# Arsenate reductase: nanobody interface notes

The target is arsenate reductase from Actinomycetes, in a sequence that may be a single domain of the protein.

Target: MEIWHNPRCSKSRAAKQRLDDEGVEYTERRYLDDAPTAEELDHVLTLLGKEPWEIARTKEPAYPKLLEQDRAKWIAHMVANPSLIERPIIIDGDSAHIER

Starting nanobody (VHH): QVQLVESGGGLVQVGGSLRLSCVVSGSVSNIILTGWYRQAPGKRREMVADILAPDYLDYAGSVKGRFTISRDNAKKTSYLQMNNVKPEDTGVYYCRLLTLDDYWGQGTQVTVSS

Here is the predicted structure of the unmutated complex.
Amino acid sequence: MEIWHNPRCSKSRAAKQRLDDEGVEYTERRYLDDAPTAEELDHVLTLLGKEPWEIARTKEPAYPKLLEQDRAKWIAHMVANPSLIERPIIIDGDSAHIER
Amino acid sequence: QVQLVESGGGLVQVGGSLRLSCVVSGSVSNIILTGWYRQAPGKRREMVADILAPDYLDYAGSVKGRFTISRDNAKKTSYLQMNNVKPEDTGVYYCRLLTLDDYWGQGTQVTVSS
Repeated sequence: MEIWHNPRCSKSRAAKQRLDDEGVEYTERRYLDDAPTAEELDHVLTLLGKEPWEIARTKEPAYPKLLEQDRAKWIAHMVANPSLIERPIIIDGDSAHIER
Repeated sequence: QVQLVESGGGLVQVGGSLRLSCVVSGSVSNIILTGWYRQAPGKRREMVADILAPDYLDYAGSVKGRFTISRDNAKKTSYLQMNNVKPEDTGVYYCRLLTLDDYWGQGTQVTVSS
């Protein structure tokens, strides 16, 4: 199990606390400091059943409101600007969810 | 206040080469994409090549291996190197700069003669 964690986000802290309380073994990914590769983000999006623009944080300065909805281009932009990625993401084997 | 000016268009023989330039004037920040698009008579404007920051390159299938997009950030200029041109490359070529706003040049004509 892996959590894509932002310690400055209250929902991300709550999700991490839940995993700690449940005694779950997990890896913490500080995705803002250690950005996903395009391949990693593509895989997580596949597990979420989402397109990249569906999980992009619309209030971020880097939000590309005029970029055409092309999966590969959005993934490239989001790995270059990881603050765009909605968090936290919990990844458990063949499944993932955004916990809000 | 932001202007994109294309140059380098003109007449070129089939199989020949041409280099297009796009100079950005004015103050820009937060560049998402620099690109070249083209429009042939009676057709829709289509993407030719993009650079998505920092280094994602995309090419239309019809130009892959023949055209190269590049940029010189110090000169605020992007380039489209067109090699081995074909009659179907004829059209008006536009440069695009996408920030939070969408900027387009006025276009430069490329005509491929057989």

Both the complexes described here and the verdicts on binding are computed from models, not measured. Residues are numbered sequentially along each chain.

## CDR2 along the target's helix

Variant 1 combines Leu52→Asp in CDR2 with Leu98→Ile and Leu100→Asn in CDR3. In the template, which is the starting nanobody, Leu52 packs against the target's Lys73, a helix residue. Leu98 rests on the target's Leu66 and Leu67, in a loop, while Leu100 makes only light contact with Pro61, Tyr63, Lys65 and Leu66. For these three substitutions, the model expects binding to fall sharply, and the template stays as it is. The modelled complex has no dependable placement, so no new contacts can be read from it. A likely contributor is the swap of an apolar side chain for a charged one at position 52, though the trio cannot be separated.

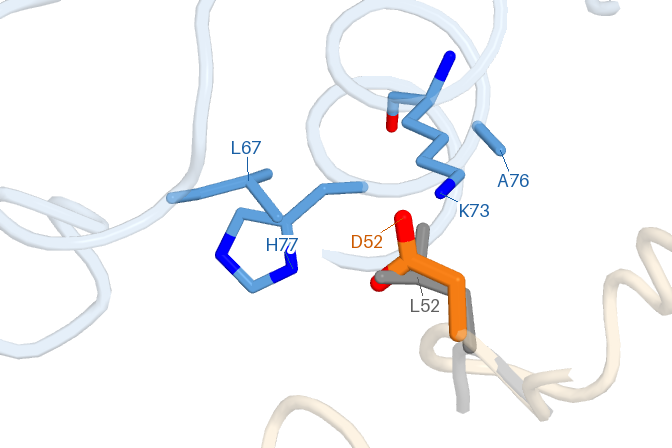
Leu52→Asp laid onto the earlier design's pose, near target residues Leu67, Lys73, Ala76 and His77, with the old side chain in gray, the new one in orange and the target in blue. Throughout, dashed lines are the polar contacts of just the one model drawn; only those that persist from model to model count as bonds in the text.

Variant 2 carries Ile32→His in CDR1, with Tyr56→Met and Asp58→Tyr in CDR2. Ile32 packs on the target's Pro64 and His77. Tyr56 lies across Ala72, Lys73 and Ala76 of the target's helix. Asp58 forms a salt bridge with Lys73 and also packs on it, despite having the like-charged Asp70 of the target nearby. With the three substitutions in place, the predicted hold of the binder on the target loosens greatly, and the template is kept. The model finds no pose it can trust. One probable reason is that tyrosine at 58 has no negative charge with which to answer Lys73.

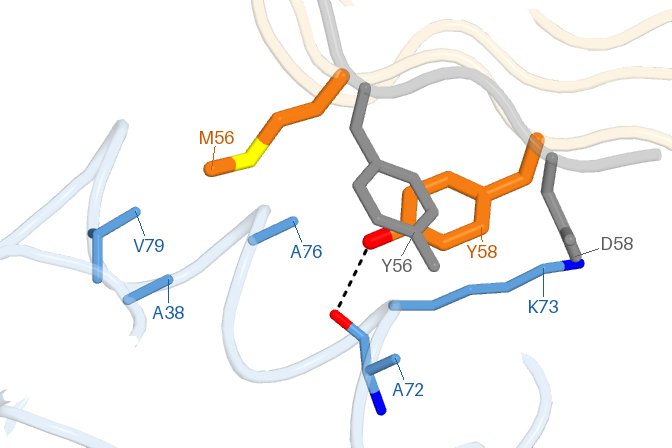
Tyr56→Met and Asp58→Tyr, shown with target residues Ala38, Ala72, Lys73, Ala76 and Val79.

Variant 3 stays within CDR2: Leu52→Lys, Tyr56→Arg and Asp58→Ser. All three template residues meet the target's Lys73. Leu52 packs on it, Tyr56 covers it along with Ala72 and Ala76, and Asp58 pairs with its charge. The model classes this variant as strongly affinity-reducing, so nothing is carried forward. Its placement on the target is too uncertain for contacts to be assigned. The chemistry suggests charge repulsion: two positive side chains arrive beside a lysine just as a negative one leaves.

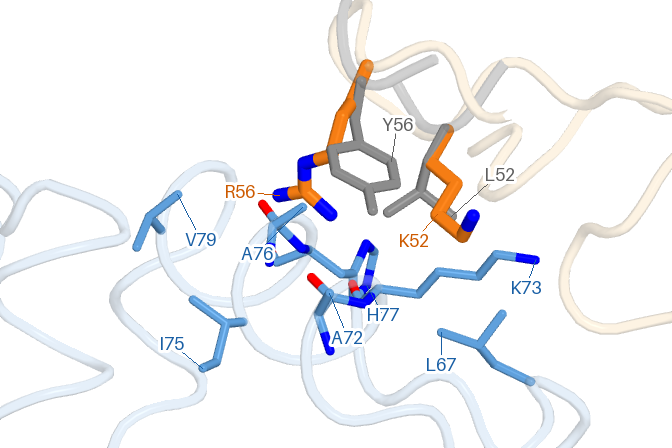
Leu52→Lys and Tyr56→Arg laid onto the earlier design's pose, around target residues Leu67, Ala72, Lys73, Ile75, Ala76, His77 and Val79.

Variant 4 pairs Tyr56→Lys and Asp58→Ser in CDR2 with Asp102→Gly in CDR3. Tyr56 and Asp58 have the roles just described, one packing along the helix and the other bridging to Lys73. Asp102 lies at the margin, grazing the target's Leu66. As a variant of the template, this combination is predicted to be a far weaker binder of the target, and the template does not change. Again no reliable pose emerges. Here too, the likely trouble is an added positive charge near Lys73 together with the loss of the negative charge at 58. The part played by glycine at 102 is unknown.

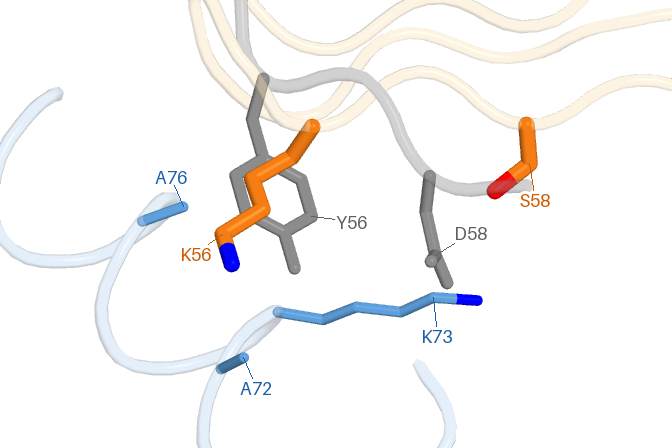
Tyr56→Lys and Asp58→Ser beside target residues Ala72, Lys73 and Ala76.

## CDR1 and CDR3 at the leucine loop

Variant 5 brings together Ile32→Thr in CDR1 and two CDR3 substitutions, Leu98→Glu and Asp101→Glu. Ile32 sits on the target's Pro64 and His77, and Leu98 on its Leu66 and Leu67. Asp101 touches Leu66 only lightly. For this set, the model expects binding to fall by a wide margin, leaving the template in place. The variant has no well-defined complex to inspect. A plausible cause is the glutamate at 98, whose charge is a poor match for two target leucines, but the threonine at 32 also gives up apolar surface.

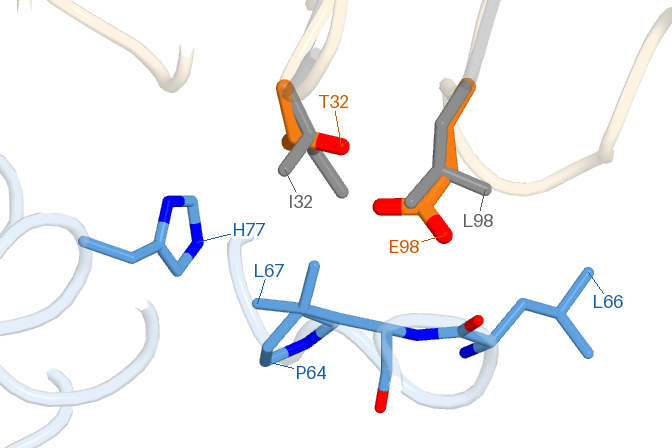
Ile32→Thr and Leu98→Glu laid onto the earlier design's pose, with target residues Pro64, Leu66, Leu67 and His77.

Variant 6 has Leu33→Phe in CDR1, and Leu98→Tyr and Asp102→Glu in CDR3. Leu33 makes slight contact with the target's Leu67, next to where Leu98 packs on Leu66 and Leu67. Asp102 brushes Leu66. With these substitutions, the binder's hold on the target is predicted to loosen greatly, and the template is retained. No pose is firm enough to supply new contacts. Two larger aromatic rings may crowd this small apolar area, but that is only an inference, and the glutamate at 102 changes at the same time.

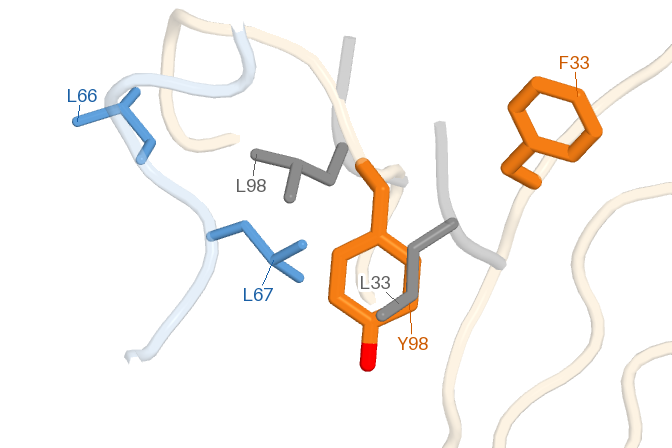
Leu33→Phe and Leu98→Tyr laid onto the earlier design's pose, near target residues Leu66 and Leu67.

## The charged pairs and their neighbors

Variant 7 combines Leu52→Ala and Asp58→Glu in CDR2 with Arg96→Ile in CDR3. Leu52 packs on the target's Lys73, and Asp58 forms its salt bridge with the same lysine. Arg96 makes a second salt bridge, to the target's Glu68 in the loop. The model rates the variant as strongly affinity-reducing, and the template carries on unaltered. The new arrangement cannot be read with confidence. Glutamate keeps the charge at 58, so a likelier weakness is isoleucine at 96, which cannot pair with Glu68. Alanine at 52 also offers less surface for packing.

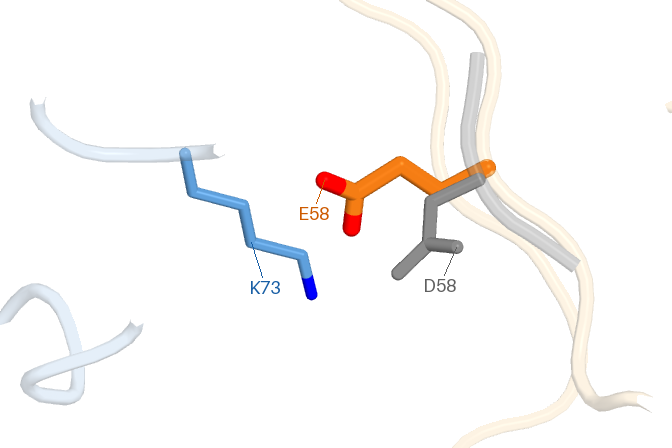
Asp58→Glu laid onto the earlier design's pose, beside the target's Lys73.

Variant 8 joins Leu33→Val in CDR1, Leu52→Glu in CDR2 and Arg96→Lys in CDR3. In the template, Leu33 lightly touches the target's Leu67, Leu52 packs on Lys73 and Arg96 bridges to Glu68. As a variant of the template, the triple substitution is predicted to be a much weaker binder of the target, so the template remains. The model cannot settle the complex. The charges alone do not account for this, since lysine preserves the positive charge at 96 and glutamate at 52 is opposite in charge to Lys73. Loss of apolar packing at 52 is one possible reason.

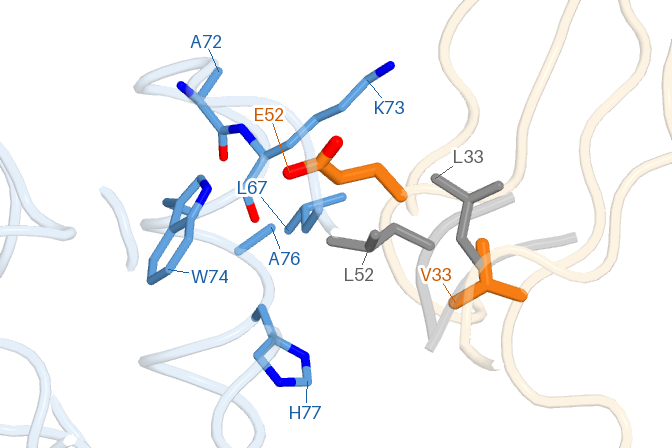
Leu33→Val and Leu52→Glu laid onto the earlier design's pose, with target residues Leu67, Ala72, Lys73, Trp74, Ala76 and His77.

Variant 9 makes Ile32→Val in CDR1, with Leu98→Phe and Leu100→Asn in CDR3. Ile32 packs on the target's Pro64 and His77, and Leu98 on Leu66 and Leu67. Leu100 has only loose contacts with Pro61, Tyr63, Lys65 and Leu66. For this combination, the model expects binding to fall heavily, and the template is unchanged. The interface is again unresolved. Valine and phenylalanine are both apolar, so lost polarity matching is not an obvious explanation. Changes in size may matter, but the model does not show which substitution is responsible.

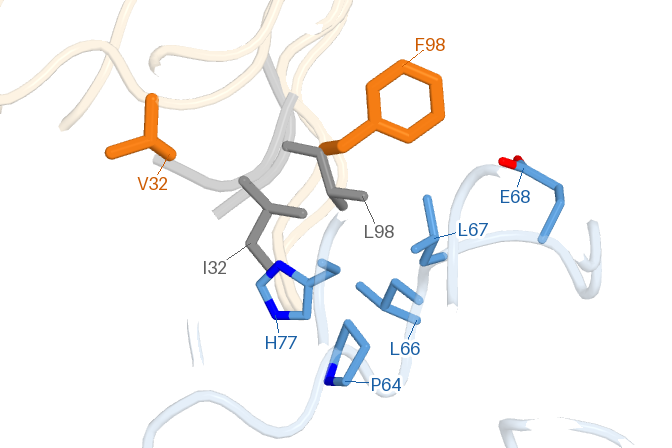
Ile32→Val and Leu98→Phe laid onto the earlier design's pose, around target residues Pro64, Leu66, Leu67, Glu68 and His77.

## The middle of CDR2 and the end of CDR3

Variant 10 changes three CDR2 residues: Leu52→Met, Pro54→Asn and Tyr56→Phe. Leu52 packs on the target's Lys73. Pro54 only skims Ala80, further along the helical region, and Tyr56 covers Ala72, Lys73 and Ala76. With the three substitutions, the predicted hold of the binder on the target clearly tightens. Met52, Asn54 and Phe56 are carried forward together in a new template. Met52 now packs on Ala76 and His77 as well as Lys73. Asn54 packs on Ala76 and its side chain hydrogen-bonds to that residue's backbone, while Phe56 keeps all of tyrosine's packing. The added contacts at 52 and 54 probably help, though their shares cannot be divided.

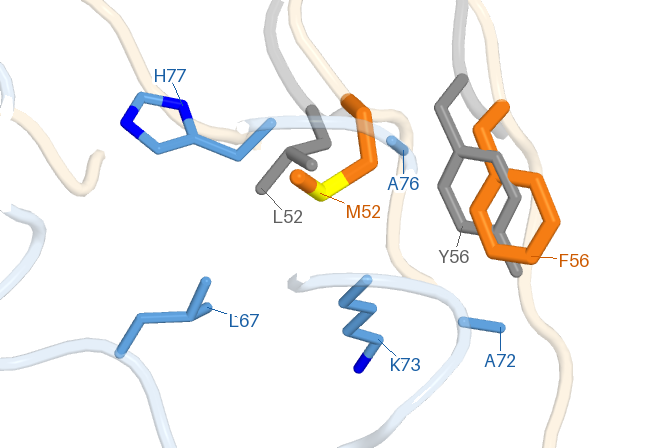
Leu52→Met and Tyr56→Phe with target residues Leu67, Ala72, Lys73, Ala76 and His77.

Variant 11 adds Asp50→Glu in CDR2, and Leu100→Asn and Asp102→Glu in CDR3. Asp50 packs on the target's Lys73 and forms a salt bridge with it. Leu100 loosely meets Pro61, Tyr63, Lys65 and Leu66, and Asp102 just reaches Leu66. The model classes the variant as affinity-enhancing, by a clear step. The template now carries Glu50, Asn100 and Glu102 in addition to the earlier three. Glu50 retains the salt bridge, and Asn100 has the same light contacts as leucine. However, Glu50 and Glu102 both come near the like-charged Glu68, so the listed contacts do not explain the gain.

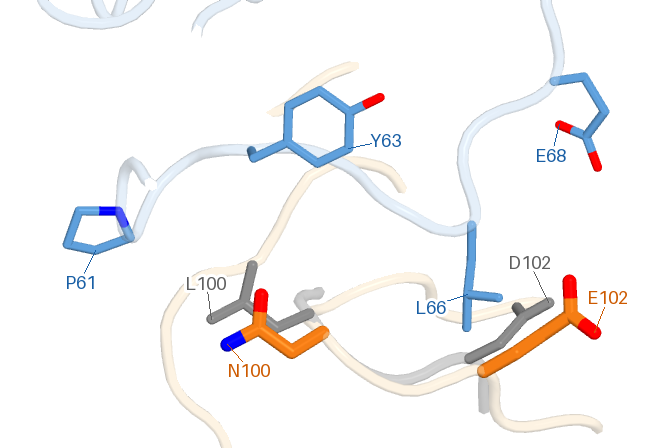
Leu100→Asn and Asp102→Glu near target residues Pro61, Tyr63, Leu66 and Glu68.

Variant 12 returns to CDR2 with Glu50→His, Met52→Trp and Phe56→Val. In the current template, Glu50 bridges to the target's Lys73 and lies near Glu68. Met52 packs on Lys73 and His77, and Phe56 on Ala72, Lys73 and Ala76. As a variant of the template, this one is predicted to be a far weaker binder of the target, and its changes are dropped. No trustworthy pose is available. Histidine cannot supply the negative charge that glutamate offers Lys73, which is a reasonable partial explanation. The much bulkier residue at 52 and the smaller one at 56 may contribute.

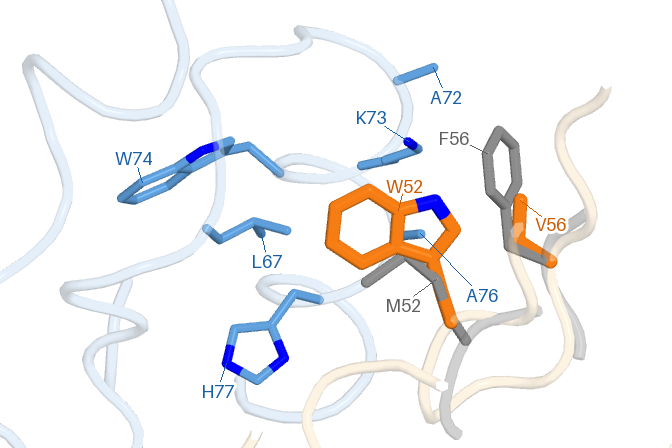
Met52→Trp and Phe56→Val laid onto the earlier design's pose, with target residues Leu67, Ala72, Lys73, Trp74, Ala76 and His77.

## All three loops around the lysine and the leucines

Variant 13 takes Ile32→Val and Leu33→Ile in CDR1, plus Asp101→Arg in CDR3. Ile32 packs on the target's Pro64 and His77, while Leu33 and Asp101 lightly touch Leu67 and Leu66 respectively. For these substitutions, the model expects binding to fall steeply, and the template is kept. This time the contacts can be read. Val32 keeps both partners and adds Leu67, Ile33 packs on Leu67, and Arg101 still only grazes Leu66. Elsewhere, Met52 regains Ala76, Phe56 loses its packing on Lys73, and the like-charge approaches of Glu50 and Asp58 disappear. On balance, these contacts do not explain so large a drop.

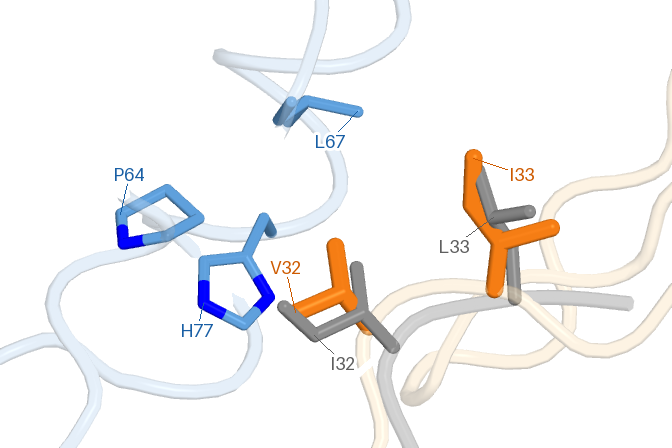
Ile32→Val and Leu33→Ile beside target residues Pro64, Leu67 and His77.

Variant 14 has Glu50→Phe in CDR2, with Leu98→Phe and Asn100→Glu in CDR3. Glu50 forms a salt bridge with the target's Lys73, Leu98 packs on Leu66 and Leu67, and Asn100 sits loosely by Pro61, Tyr63, Lys65 and Leu66. With this trio, the predicted hold of the binder on the target loosens greatly, so the template stands. The computed complex is not settled enough to give contacts. Phenylalanine at 50 cannot form a salt bridge with Lys73, a likely part of the loss, although both CDR3 changes remain possible causes.

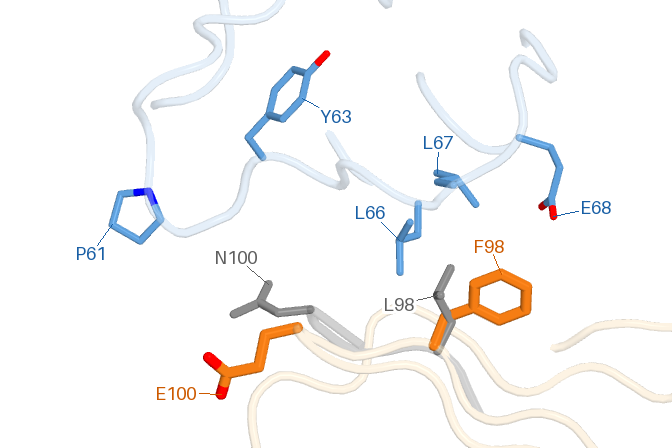
Leu98→Phe and Asn100→Glu laid onto the earlier design's pose, near target residues Pro61, Tyr63, Leu66, Leu67 and Glu68.

Variant 15 spans all three loops: Leu33→Phe, Asp58→Asn and Leu98→Ile. Leu33 lightly touches the target's Leu67. Asp58 packs on and bridges to Lys73, with Asp70 close by, and Leu98 packs on Leu66 and Leu67. The model labels the variant strongly affinity-reducing, and the template is not updated. Phe33 gains packing on Leu67, but Asn58 now only skims Lys73 and Ile98 only grazes Leu66. The like-charge approach of Glu102 to Glu68 also vanishes. The neutral asparagine cannot replace aspartate's salt bridge, which probably costs binding alongside the weaker packing at 98.

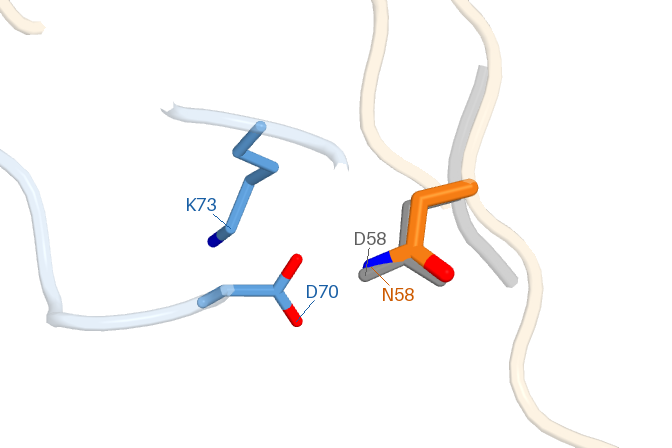
Asp58→Asn next to target residues Asp70 and Lys73.

Variant 16 tests Glu50→Asp, Met52→Leu and Asn54→Asp, all in CDR2. Glu50 bridges to the target's Lys73, and Met52 packs on Lys73 and His77. Asn54 packs on Ala80 and uses its side chain to hydrogen-bond to the backbone of Ala76. As a variant of the template, it is predicted to be a much weaker binder of the target, and the template persists. Asp50 keeps the salt bridge and packs on Lys73. Leu52, however, loses His77, and Asp54 has only slight contact with Ala76 and Ala80. The lost hydrogen bond and reduced packing are the probable reasons, with no way to apportion them.

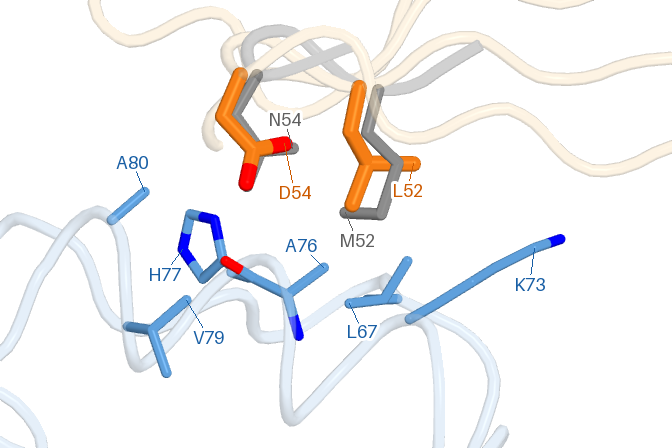
Met52→Leu and Asn54→Asp with target residues Leu67, Lys73, Ala76, His77, Val79 and Ala80.

Variant 17 combines Phe56→Ile and Asp58→Ser in CDR2 with Arg96→Pro in CDR3. Phe56 packs along the target's Ala72, Lys73 and Ala76. Asp58 bridges to Lys73, and Arg96 to Glu68. For this set, the model expects binding to fall severely, and the template remains as it was. No dependable complex is predicted. Serine and proline cannot form the two salt bridges that aspartate and arginine provide, which likely accounts for part of the loss. The change from an aromatic ring to isoleucine may add to it.

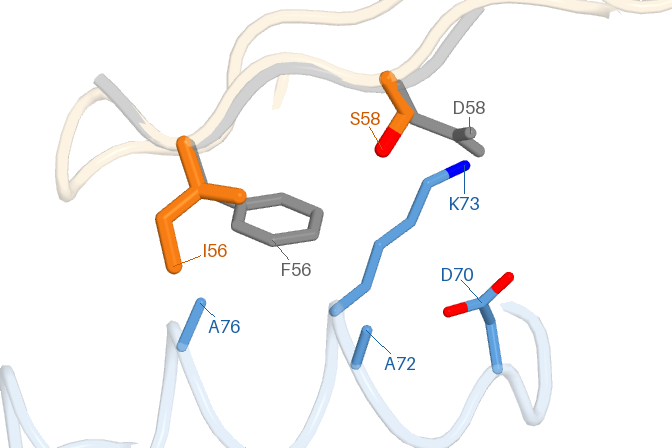
Phe56→Ile and Asp58→Ser laid onto the earlier design's pose, around target residues Asp70, Ala72, Lys73 and Ala76.

## The best predicted design

The overall best is variant 11, which differs from the starting nanobody by Asp50→Glu, Leu52→Met, Pro54→Asn, Tyr56→Phe, Leu100→Asn and Asp102→Glu. It is predicted to bind far better than the start, through a confidently modelled interface.

Best design: QVQLVESGGGLVQVGGSLRLSCVVSGSVSNIILTGWYRQAPGKRREMVAEIMANDFLDYAGSVKGRFTISRDNAKKTSYLQMNNVKPEDTGVYYCRLLTNDEYWGQGTQVTVSS

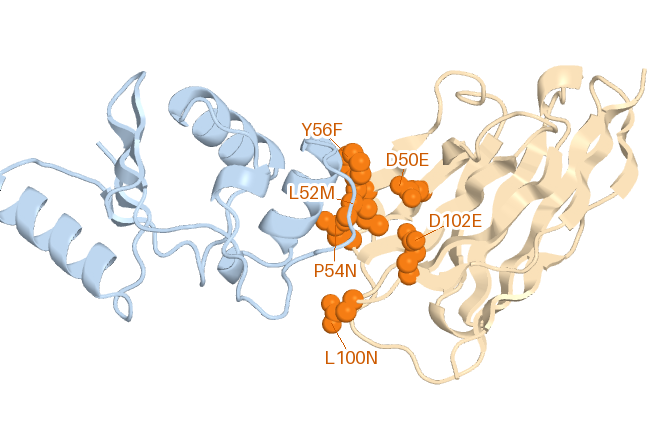
The whole complex, with the target in pale blue, the binder in pale orange and the side chains that differ from the start as orange spheres.

## What this target wants from a binder

The predictions favor negative charge facing the target's Lys73. Aspartate and glutamate both keep that salt bridge at position 50, while histidine and phenylalanine appear only in losing variants. Aspartate is the safest choice at 58, where tyrosine, serine, asparagine and even glutamate all fail in company with other changes.

Beside that charge, CDR2 needs packing. Methionine is favored at 52, and leucine serves in the starting design. Charged residues, alanine and tryptophan there all belong to weaker variants. Position 56 favors an aromatic ring, phenylalanine or tyrosine, over the aliphatic or positively charged residues tried. Asparagine suits 54, where aspartate loses the hydrogen bond to Ala76.

In CDR3, Arg96 answers the target's Glu68. Lysine has the same charge but occurs only in a losing group, so it is not a proven equivalent. Leucine is the best-supported residue at 98, against the target's Leu66 and Leu67. Isoleucine, phenylalanine, tyrosine and glutamate there all accompany losses. In CDR1, Ile32 and Leu33 are best left alone, although valine at 32 and isoleucine at 33 can still make good contacts.

The rim of CDR3 is less certain. Asn100 and Glu102 are part of the best design, yet each change also appears in losing groups, and Glu102 lies near a like charge. Substitutions always came in threes, so these are preferences for combinations, not measured effects of single residues. The main things to avoid are added positive charge near Lys73, loss of the acidic residues that face it, and charge against the target's leucines.